# Side-chain changes in a minibinder against an MmcQ/YjbR family protein

The target is an MmcQ/YjbR family DNA-binding protein from Actinomycetes.

Target sequence: MDDAQLYEVAFTHALELPGAEERPFAPGWTAVRVAEKWFMVATERQGQQLINVKATPDDITALRQAYTSIQPGYHMNKTHWISITAGDDMSAQFVRELITDSYALIVAALPRAKRPYLSAPYLAN

Starting binder sequence: MTREEEIERLRAALVRGEPFPPGIPDAVYAEVFSEVEDVRGDETPEEVFERERRKLARARRALQ

The predicted pose of the binder on its target:
Amino acid sequence: MDDAQLYEVAFTHALELPGAEERPFAPGWTAVRVAEKWFMVATERQGQQLINVKATPDDITALRQAYTSIQPGYHMNKTHWISITAGDDMSAQFVRELITDSYALIVAALPRAKRPYLSAPYLAN
Amino acid sequence: MTREEEIERLRAALVRGEPFPPGIPDAVYAEVFSEVEDVRGDETPEEVFERERRKLARARRALQ
């Protein structure tokens, strides 16, 4: 997938997730949050779109080994964050899955009263 | 420049909504962004950073 497609797919999908809220927090930096917690942080680096998401440490190790378009989280904690960039090894569906997984990790760590589905449990994954 | 000075420069830019200063290491970004992502309630970035300063001052006294 190319750079413009990455940006469009990532933001469209992230903002469809329940309770997702887009917040610019600095020039050229945008965070997407659920219940005040970031699950996606976007910027440009050297003219390229870069999408930071959370993953488990084990998944991060596997993802970074398998995909050249996945790198340690740029300007983020490297134990919990990866960077997604454009590349032939990235598909729109896989990018959506990575964003959904990040969102699910954040929601699972929230107190139940703060989860987007307050009247029913949110199903992880 | 010291790591503490780098941290404070990045924090100031976030509080003021200004472009980030040049020459800040990636590890400093990771630390400061981790602080601001841990917002509580309606805290502003300034309130988050003041809480972190108090936490550090308390920890330093405990090590004396």

All structures and binding outcomes here are predictions, with no affinity measurements behind them.

## 1. A30N and V36I

In the binder's second helix, Ala30 rests against target Met76 and Val36 against target Trp38. The model suggests that A30N with V36I leaves affinity far lower than before. No reliable binding mode emerges. Both side chains grow and may crowd the interface, but their effects cannot be separated.

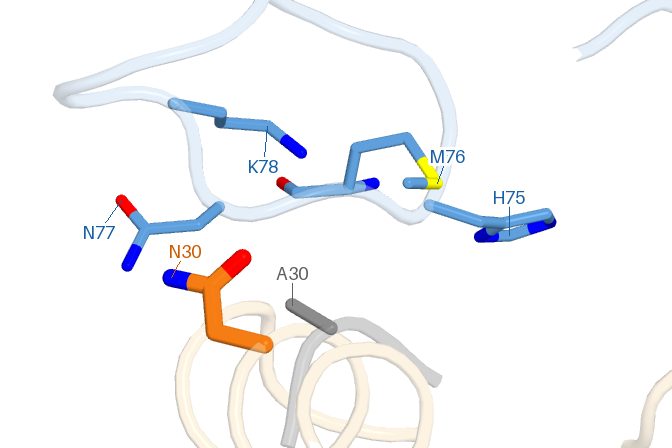
A30N near target His75, Met76, Asn77 and Lys78, with the old side chain gray, the new one orange and target residues blue. Only one of the repeated predictions is pictured each time, with dashes for its possible hydrogen bonds; the text follows the consensus of the predictions, so the two can differ.

## 2. P19V

Binder Pro19, in a loop, lies against target Pro27. P19V is predicted to weaken affinity sharply. The candidate cannot be placed with confidence. Valine is also nonpolar, so the loss may reflect proline's ring shape or its restraint of the backbone.

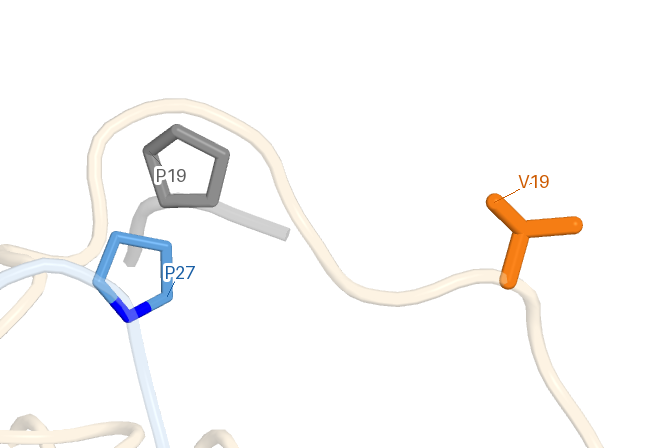
P19V laid onto the earlier pose, beside target Pro27.

## 3. V39A

Binder Val39, in the loop after the second helix, touches target Glu36. In mutant V39A, predicted binding is enhanced, and this candidate becomes the current lead. Ala39 makes no persistent target contact. A nonpolar group beside a carboxylate may have offered little, though the contacts alone do not explain the gain.

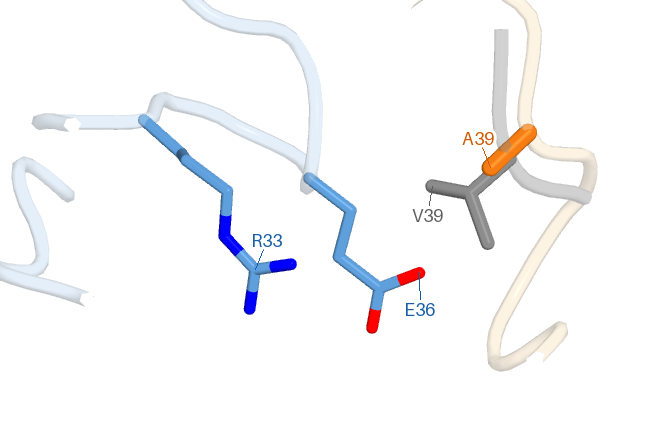
V39A with target Arg33 and Glu36.

## 4. P19F and V36A

In the current lead, Pro19 grazes target Pro27 and Val36 leans on target Trp38. P19F with V36A is expected to make a much looser binder. The model finds no dependable pose. Losing the proline and trimming a nonpolar contact could each contribute.

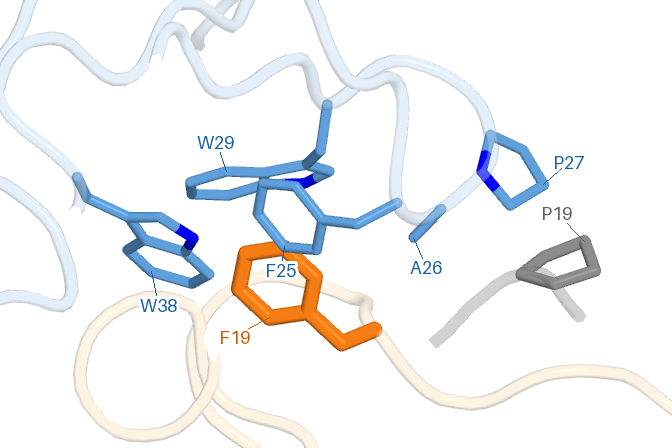
P19F laid onto the earlier pose, with target Phe25, Ala26, Pro27, Trp29 and Trp38.

## 5. E18W and D26E

Binder loop residue Glu18 brushes target Pro27. Asp26, in the second helix, sits against target His75, hydrogen-bonds to its side chain and backbone, and forms a salt bridge with target Lys78. Per the model, E18W with D26E probably impairs recognition severely.

Trp18 finds no steady partner, while Glu26 keeps the polar bonds and also lies along Lys78. Binder Phe33 trades target Trp38 for Met76, and binder Phe20 and Ala30 lose target Ala26 and Met76, respectively. The longer acid may preserve its bonds at the expense of nearby packing, although Trp18 could also be responsible.

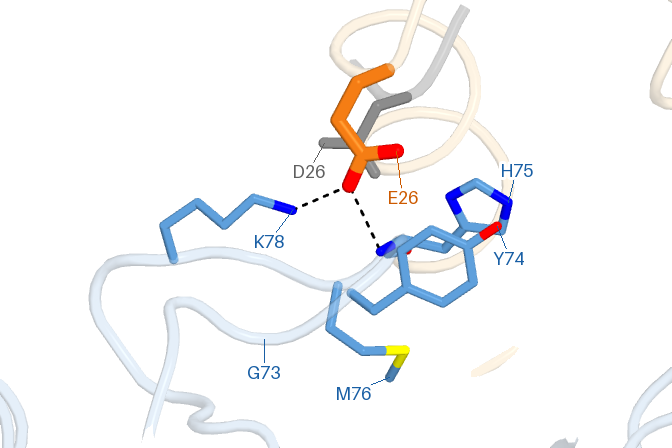
D26E with target Gly73, Tyr74, His75, Met76 and Lys78.

## 6. V36K

Binder Val36 contacts the indole ring of target Trp38. Relative to the current lead, V36K is predicted to bind far worse. No credible complex is obtained. A long, charged side chain seems a poor substitute for valine's compact nonpolar fit against this ring.

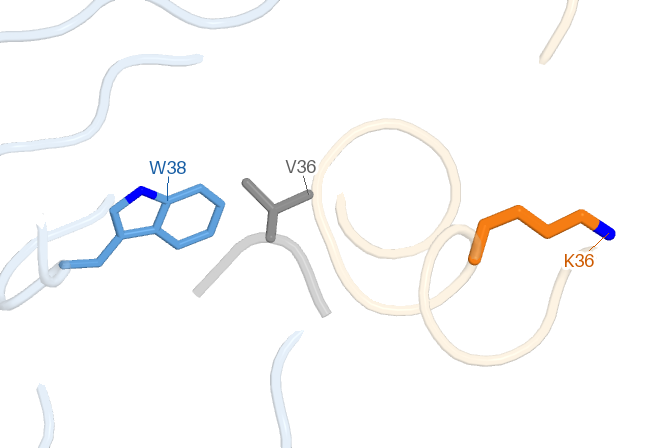
V36K laid onto the earlier pose, beside target Trp38.

## 7. F33L and D38E

In the second helix, binder Phe33 nestles among target Phe25, Trp29, Trp38 and His75, while Asp38 only skims target Lys37. The model suggests that F33L with D38E leaves affinity much lower. The binding mode becomes uncertain. Leucine may fill this aromatic hollow less well than a flat ring, but D38E is not excluded as a cause.

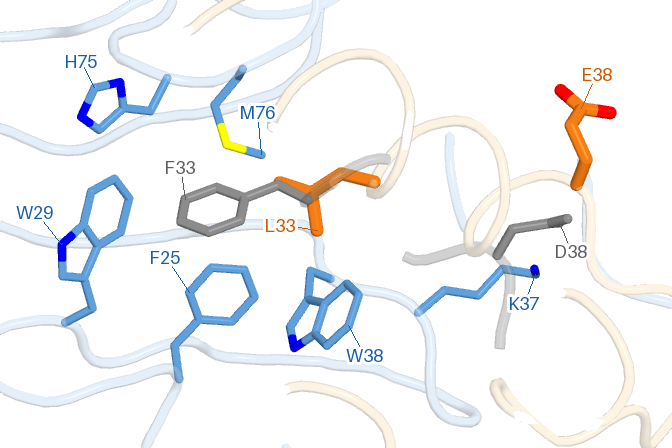
F33L and D38E with target Phe25, Trp29, Lys37, Trp38, His75 and Met76.

## 8. F20I

Binder loop residue Phe20 covers target Ala26 and Trp29. F20I is predicted to weaken affinity greatly. The model cannot settle on a pose. Isoleucine remains hydrophobic, so its branching next to the backbone may be the wrong shape here.

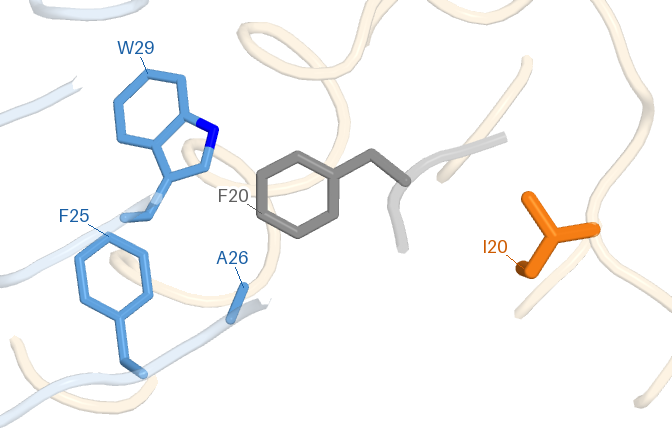
F20I laid onto the earlier pose, with target Phe25, Ala26 and Trp29.

## 9. F20L and E37D

Binder Phe20 meets target Ala26 and Trp29, and Glu37, late in the second helix, touches target Trp38 and pairs with target Lys54. In the F20L, E37D mutant, predicted binding is enhanced. It becomes the current lead, retaining V39A.

Leu20, branched farther from the backbone than isoleucine, keeps both contacts. Asp37 gives up the salt bridge but still touches Trp38, hydrogen-bonds to that residue's backbone, and uses its own backbone to bond with target Lys37. These bonds may anchor the helix end against the target strand, though neither change can be credited alone.

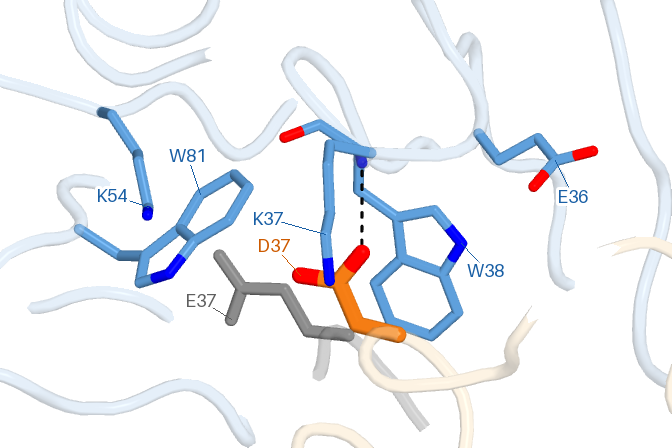
E37D with target Glu36, Lys37, Trp38, Lys54 and Trp81.

## 10. E18H and A30T

Binder Glu18 lies at the edge of target Pro27; Ala30 touches target Met76 and shares a backbone-to-backbone hydrogen bond with target His75. E18H with A30T is expected to make a looser binder.

His18 remains peripheral. Thr30 keeps Met76 and bonds to target Lys78, but the His75 bond disappears. Binder Leu20 moves from target Ala26 and Trp29 to Pro27, which Pro19 releases, while binder Leu14 and Phe33 reach Ala26. The bulkier threonine may prevent close approach, although His18 could contribute.

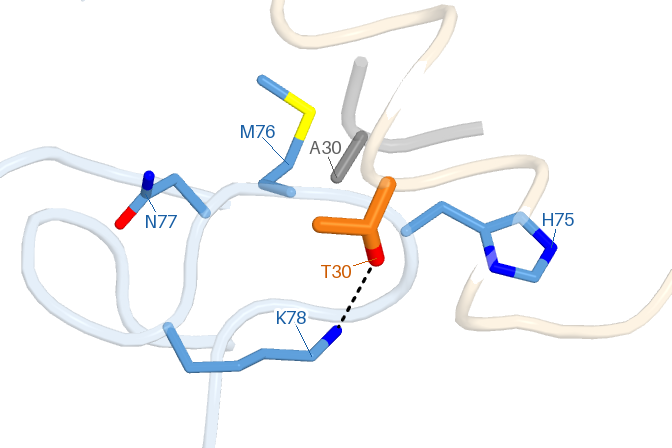
A30T with target His75, Met76, Asn77 and Lys78.

## 11. D26E and D37L

Binder Asp26 bonds to target His75 and Lys78, and Asp37 to target Lys37 and Trp38. Per the model, D26E with D37L probably impairs recognition severely.

Glu26 retains its bonds, and Leu37 exchanges hydrogen bonds for nonpolar contact with target Phe25, Trp38, Met76 and Trp81. Binder Ala30 loses its His75 bond, Phe33 and Val36 leave Trp38, and Val36 meets Phe25. Either longer side chain may unseat the helix, outweighing the added contact.

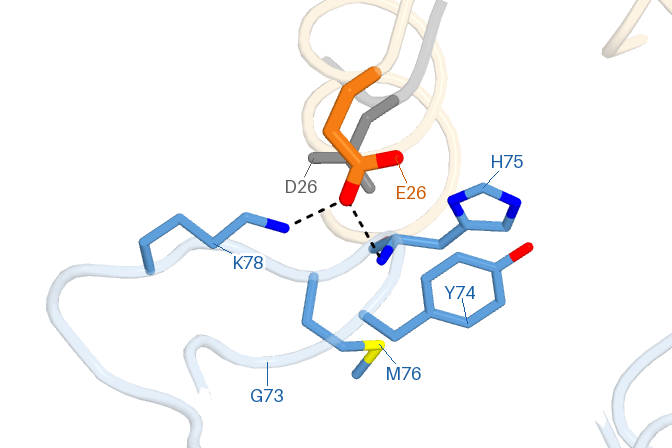
D26E beside target Gly73, Tyr74, His75, Met76 and Lys78.

## 12. E18K

Binder Glu18 has only glancing contact with target Pro27. Relative to the current lead, E18K is predicted to bind worse. Lys18 touches Pro27 just as lightly, so the contacts do not explain the decline. The original acid may help through longer-range electrostatics or the loop's conformation.

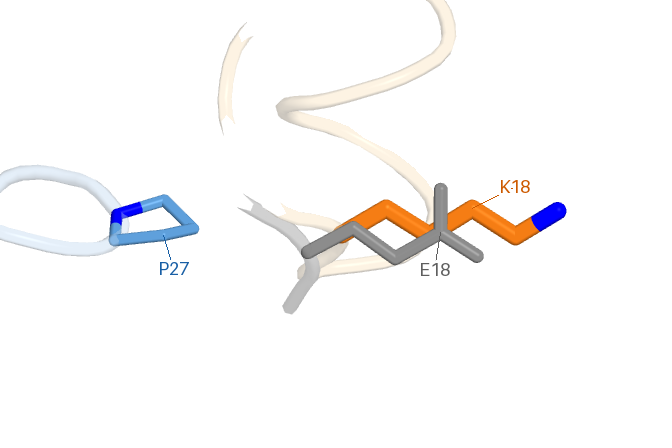
E18K beside target Pro27.

## 13. Y29D and F33L

Binder Tyr29, in the second helix, lies against target His75, which Phe33 also touches along with target Phe25, Trp29 and Trp38. The model suggests that Y29D with F33L leaves affinity far lower. No trustworthy pose remains. Removing both rings plausibly strips away much of the surface that matches this aromatic patch.

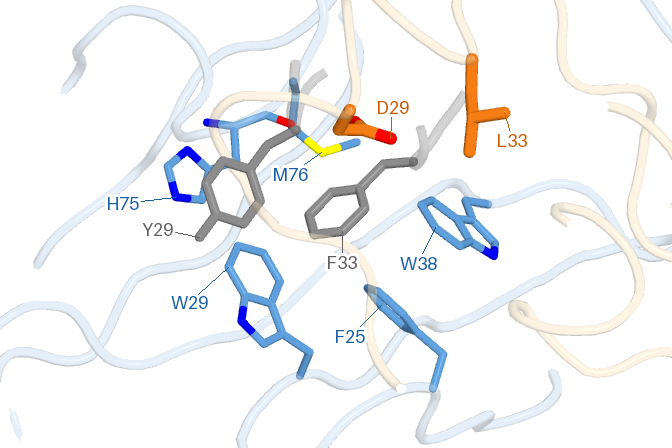
F33L and Y29D laid onto the earlier pose, with target Phe25, Trp29, Trp38, His75 and Met76.

## 14. D26Y and D37A

Binder Asp26 engages target His75 and Lys78, while Asp37 engages target Lys37 and Trp38. Together, D26Y and D37A are predicted to weaken affinity sharply. The complex is poorly defined. Losing both carboxylates probably removes polar anchors at two separate points on the helix.

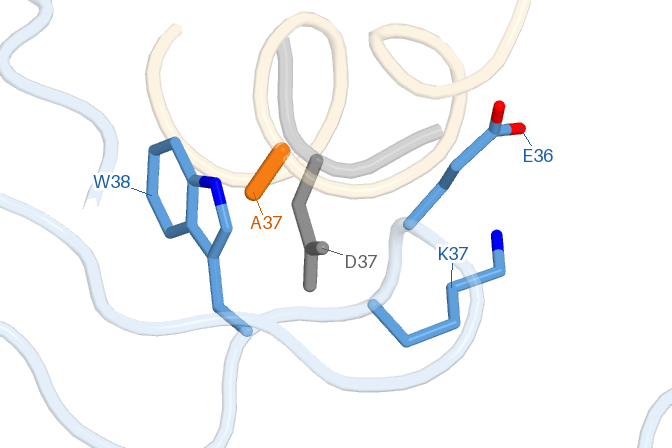
D37A laid onto the earlier pose, with target Glu36, Lys37 and Trp38.

## 15. P19D

Binder Pro19 rests on target Pro27. In mutant P19D, predicted binding is greatly diminished. The pose shifts, and Asp19 holds no lasting contact. As with valine, this suggests that the proline ring helps position the loop.

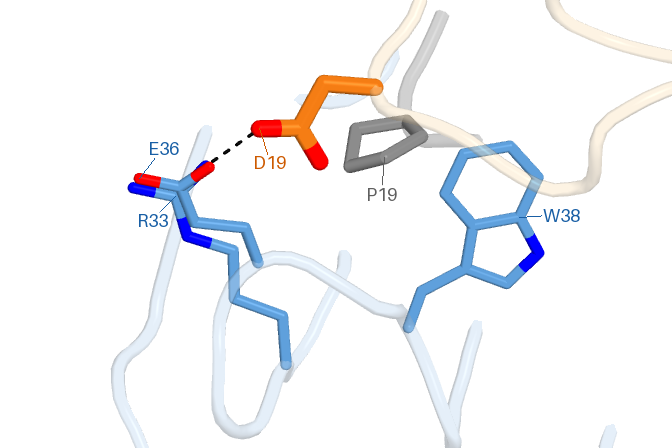
P19D, with the old binder laid onto the new pose, and target Arg33, Glu36 and Trp38.

## 16. L20N and G41V

Binder Leu20 contacts target Ala26 and Trp29, and loop residue Gly41 hydrogen-bonds through its backbone to target Glu36. L20N with G41V is expected to make a far looser binder. Its placement is unresolved. Asparagine brings a polar amide to a nonpolar patch, and valine may forbid a turn that glycine allows; either could be responsible.

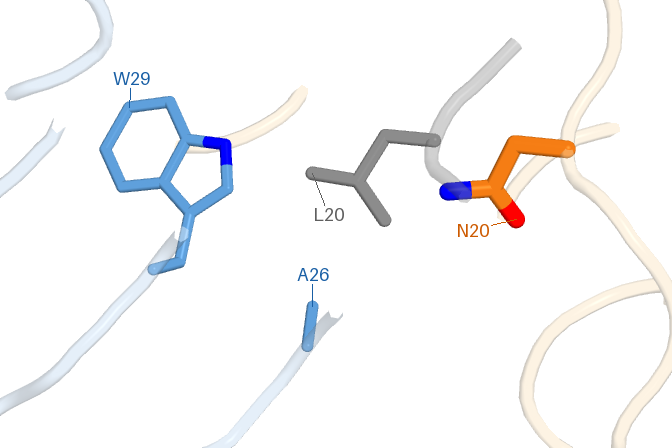
L20N laid onto the earlier pose, with target Ala26 and Trp29.

## 17. D26H and F33M

Binder Asp26 bonds to target His75 and Lys78, and Phe33 occupies the target's aromatic hollow. Per the model, D26H with F33M probably impairs recognition severely. No convincing pose is found. Histidine cannot reproduce the salt bridge and flexible methionine lacks a ring, so both changes are plausible causes.

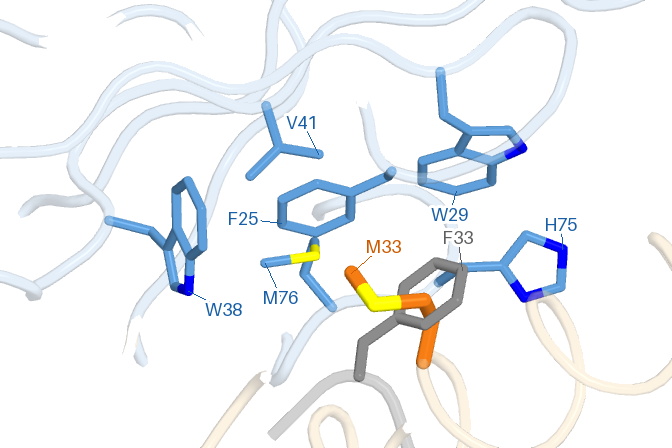
F33M with target Phe25, Trp29, Trp38, Val41, His75 and Met76.

## 18. A30Y and F33Y

Binder Ala30 sits close to target His75 and Met76, one helical turn from Phe33 in its hollow. Relative to the current lead, A30Y with F33Y is predicted to bind far worse. The model cannot dock it reliably. Tyr30 may be too bulky, or the Tyr33 hydroxyl may be buried without a partner.

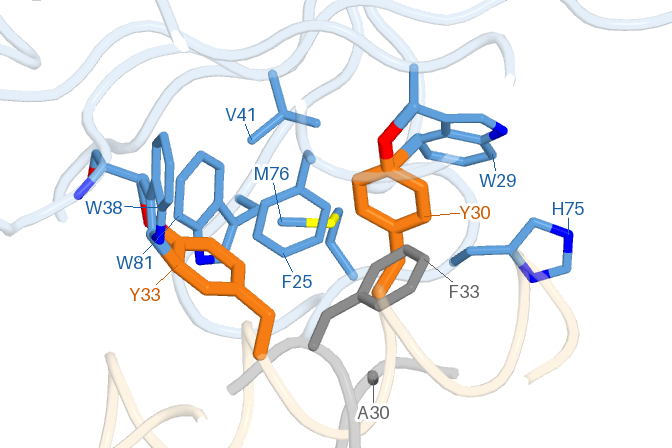
F33Y and A30Y with target Phe25, Trp29, Trp38, Val41, His75, Met76 and Trp81.

## 19. A30E and D37L

Binder Ala30 meets target His75 and Met76, and Asp37 bonds to target Lys37 and Trp38. The model suggests that A30E with D37L leaves affinity lower than before.

Glu30 touches target Met76 and Asn77 but lacks the His75 bond. Leu37 again trades its hydrogen bonds for target Phe25, Trp38, Met76 and Trp81. Binder Leu20 leaves Ala26 and Trp29 for Pro27, which Pro19 loses, while binder Leu14 gains Ala26 and Val36 gains Phe25. The extra packing apparently fails to repay the lost bonds and rearranged loop contacts.

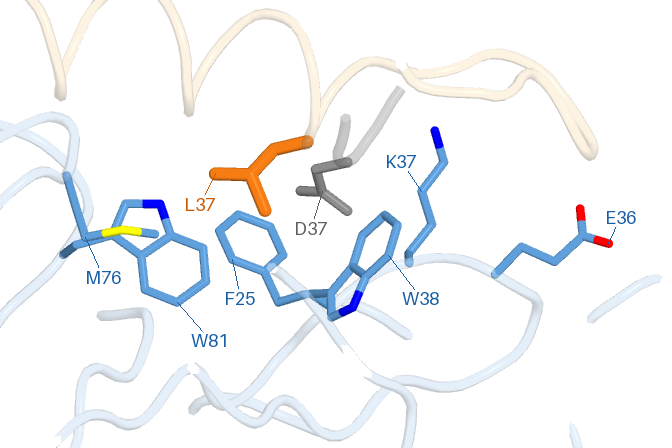
D37L with target Phe25, Glu36, Lys37, Trp38, Met76 and Trp81.

## The final design and what the predictions favor

Candidate 9 is the best overall. It carries F20L, E37D and V39A, has a confidently modelled interface, and is predicted to bind better than the starting design.

Final sequence: MTREEEIERLRAALVRGEPLPPGIPDAVYAEVFSEVDDARGDETPEEVFERERRKLARARRALQ

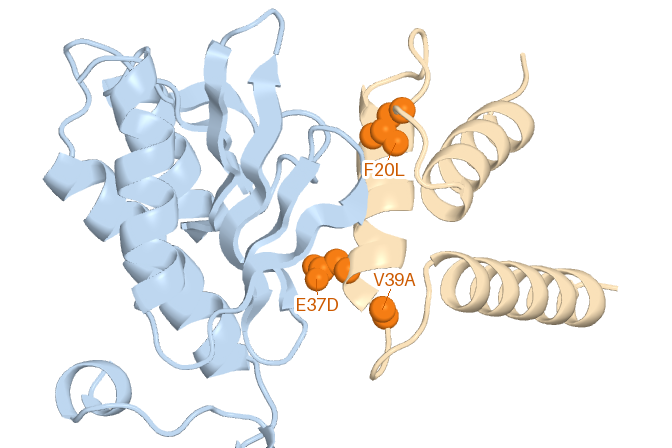
The final complex, with the target pale blue, the binder pale orange and side chains that differ from the start as orange spheres.

The predictions favor a nonpolar center on the binder's second helix: Phe33 among target Phe25, Trp29, Trp38 and His75, flanked by Tyr29 on His75, a small Ala30 near Met76 and a compact Val36 on Trp38. Short acids border this center, with Asp26 bonding to target His75 and Lys78, Asp37 to the Trp38 backbone, and Asp38 to Lys37. The binder's loops supply Pro19 against target Pro27, leucine or phenylalanine at 20 against Ala26 and Trp29, and Gly41 bonding to Glu36. Alanine is preferred over valine at 39.

Single changes argue against replacing binder Pro19, against isoleucine at 20, and against lysine at 18 or 36. Paired changes, which are less conclusive, argue against enlarging Ala30, lengthening Asp26, replacing Phe33, or trading the hydrogen bonds of Asp37 for more hydrophobic contact.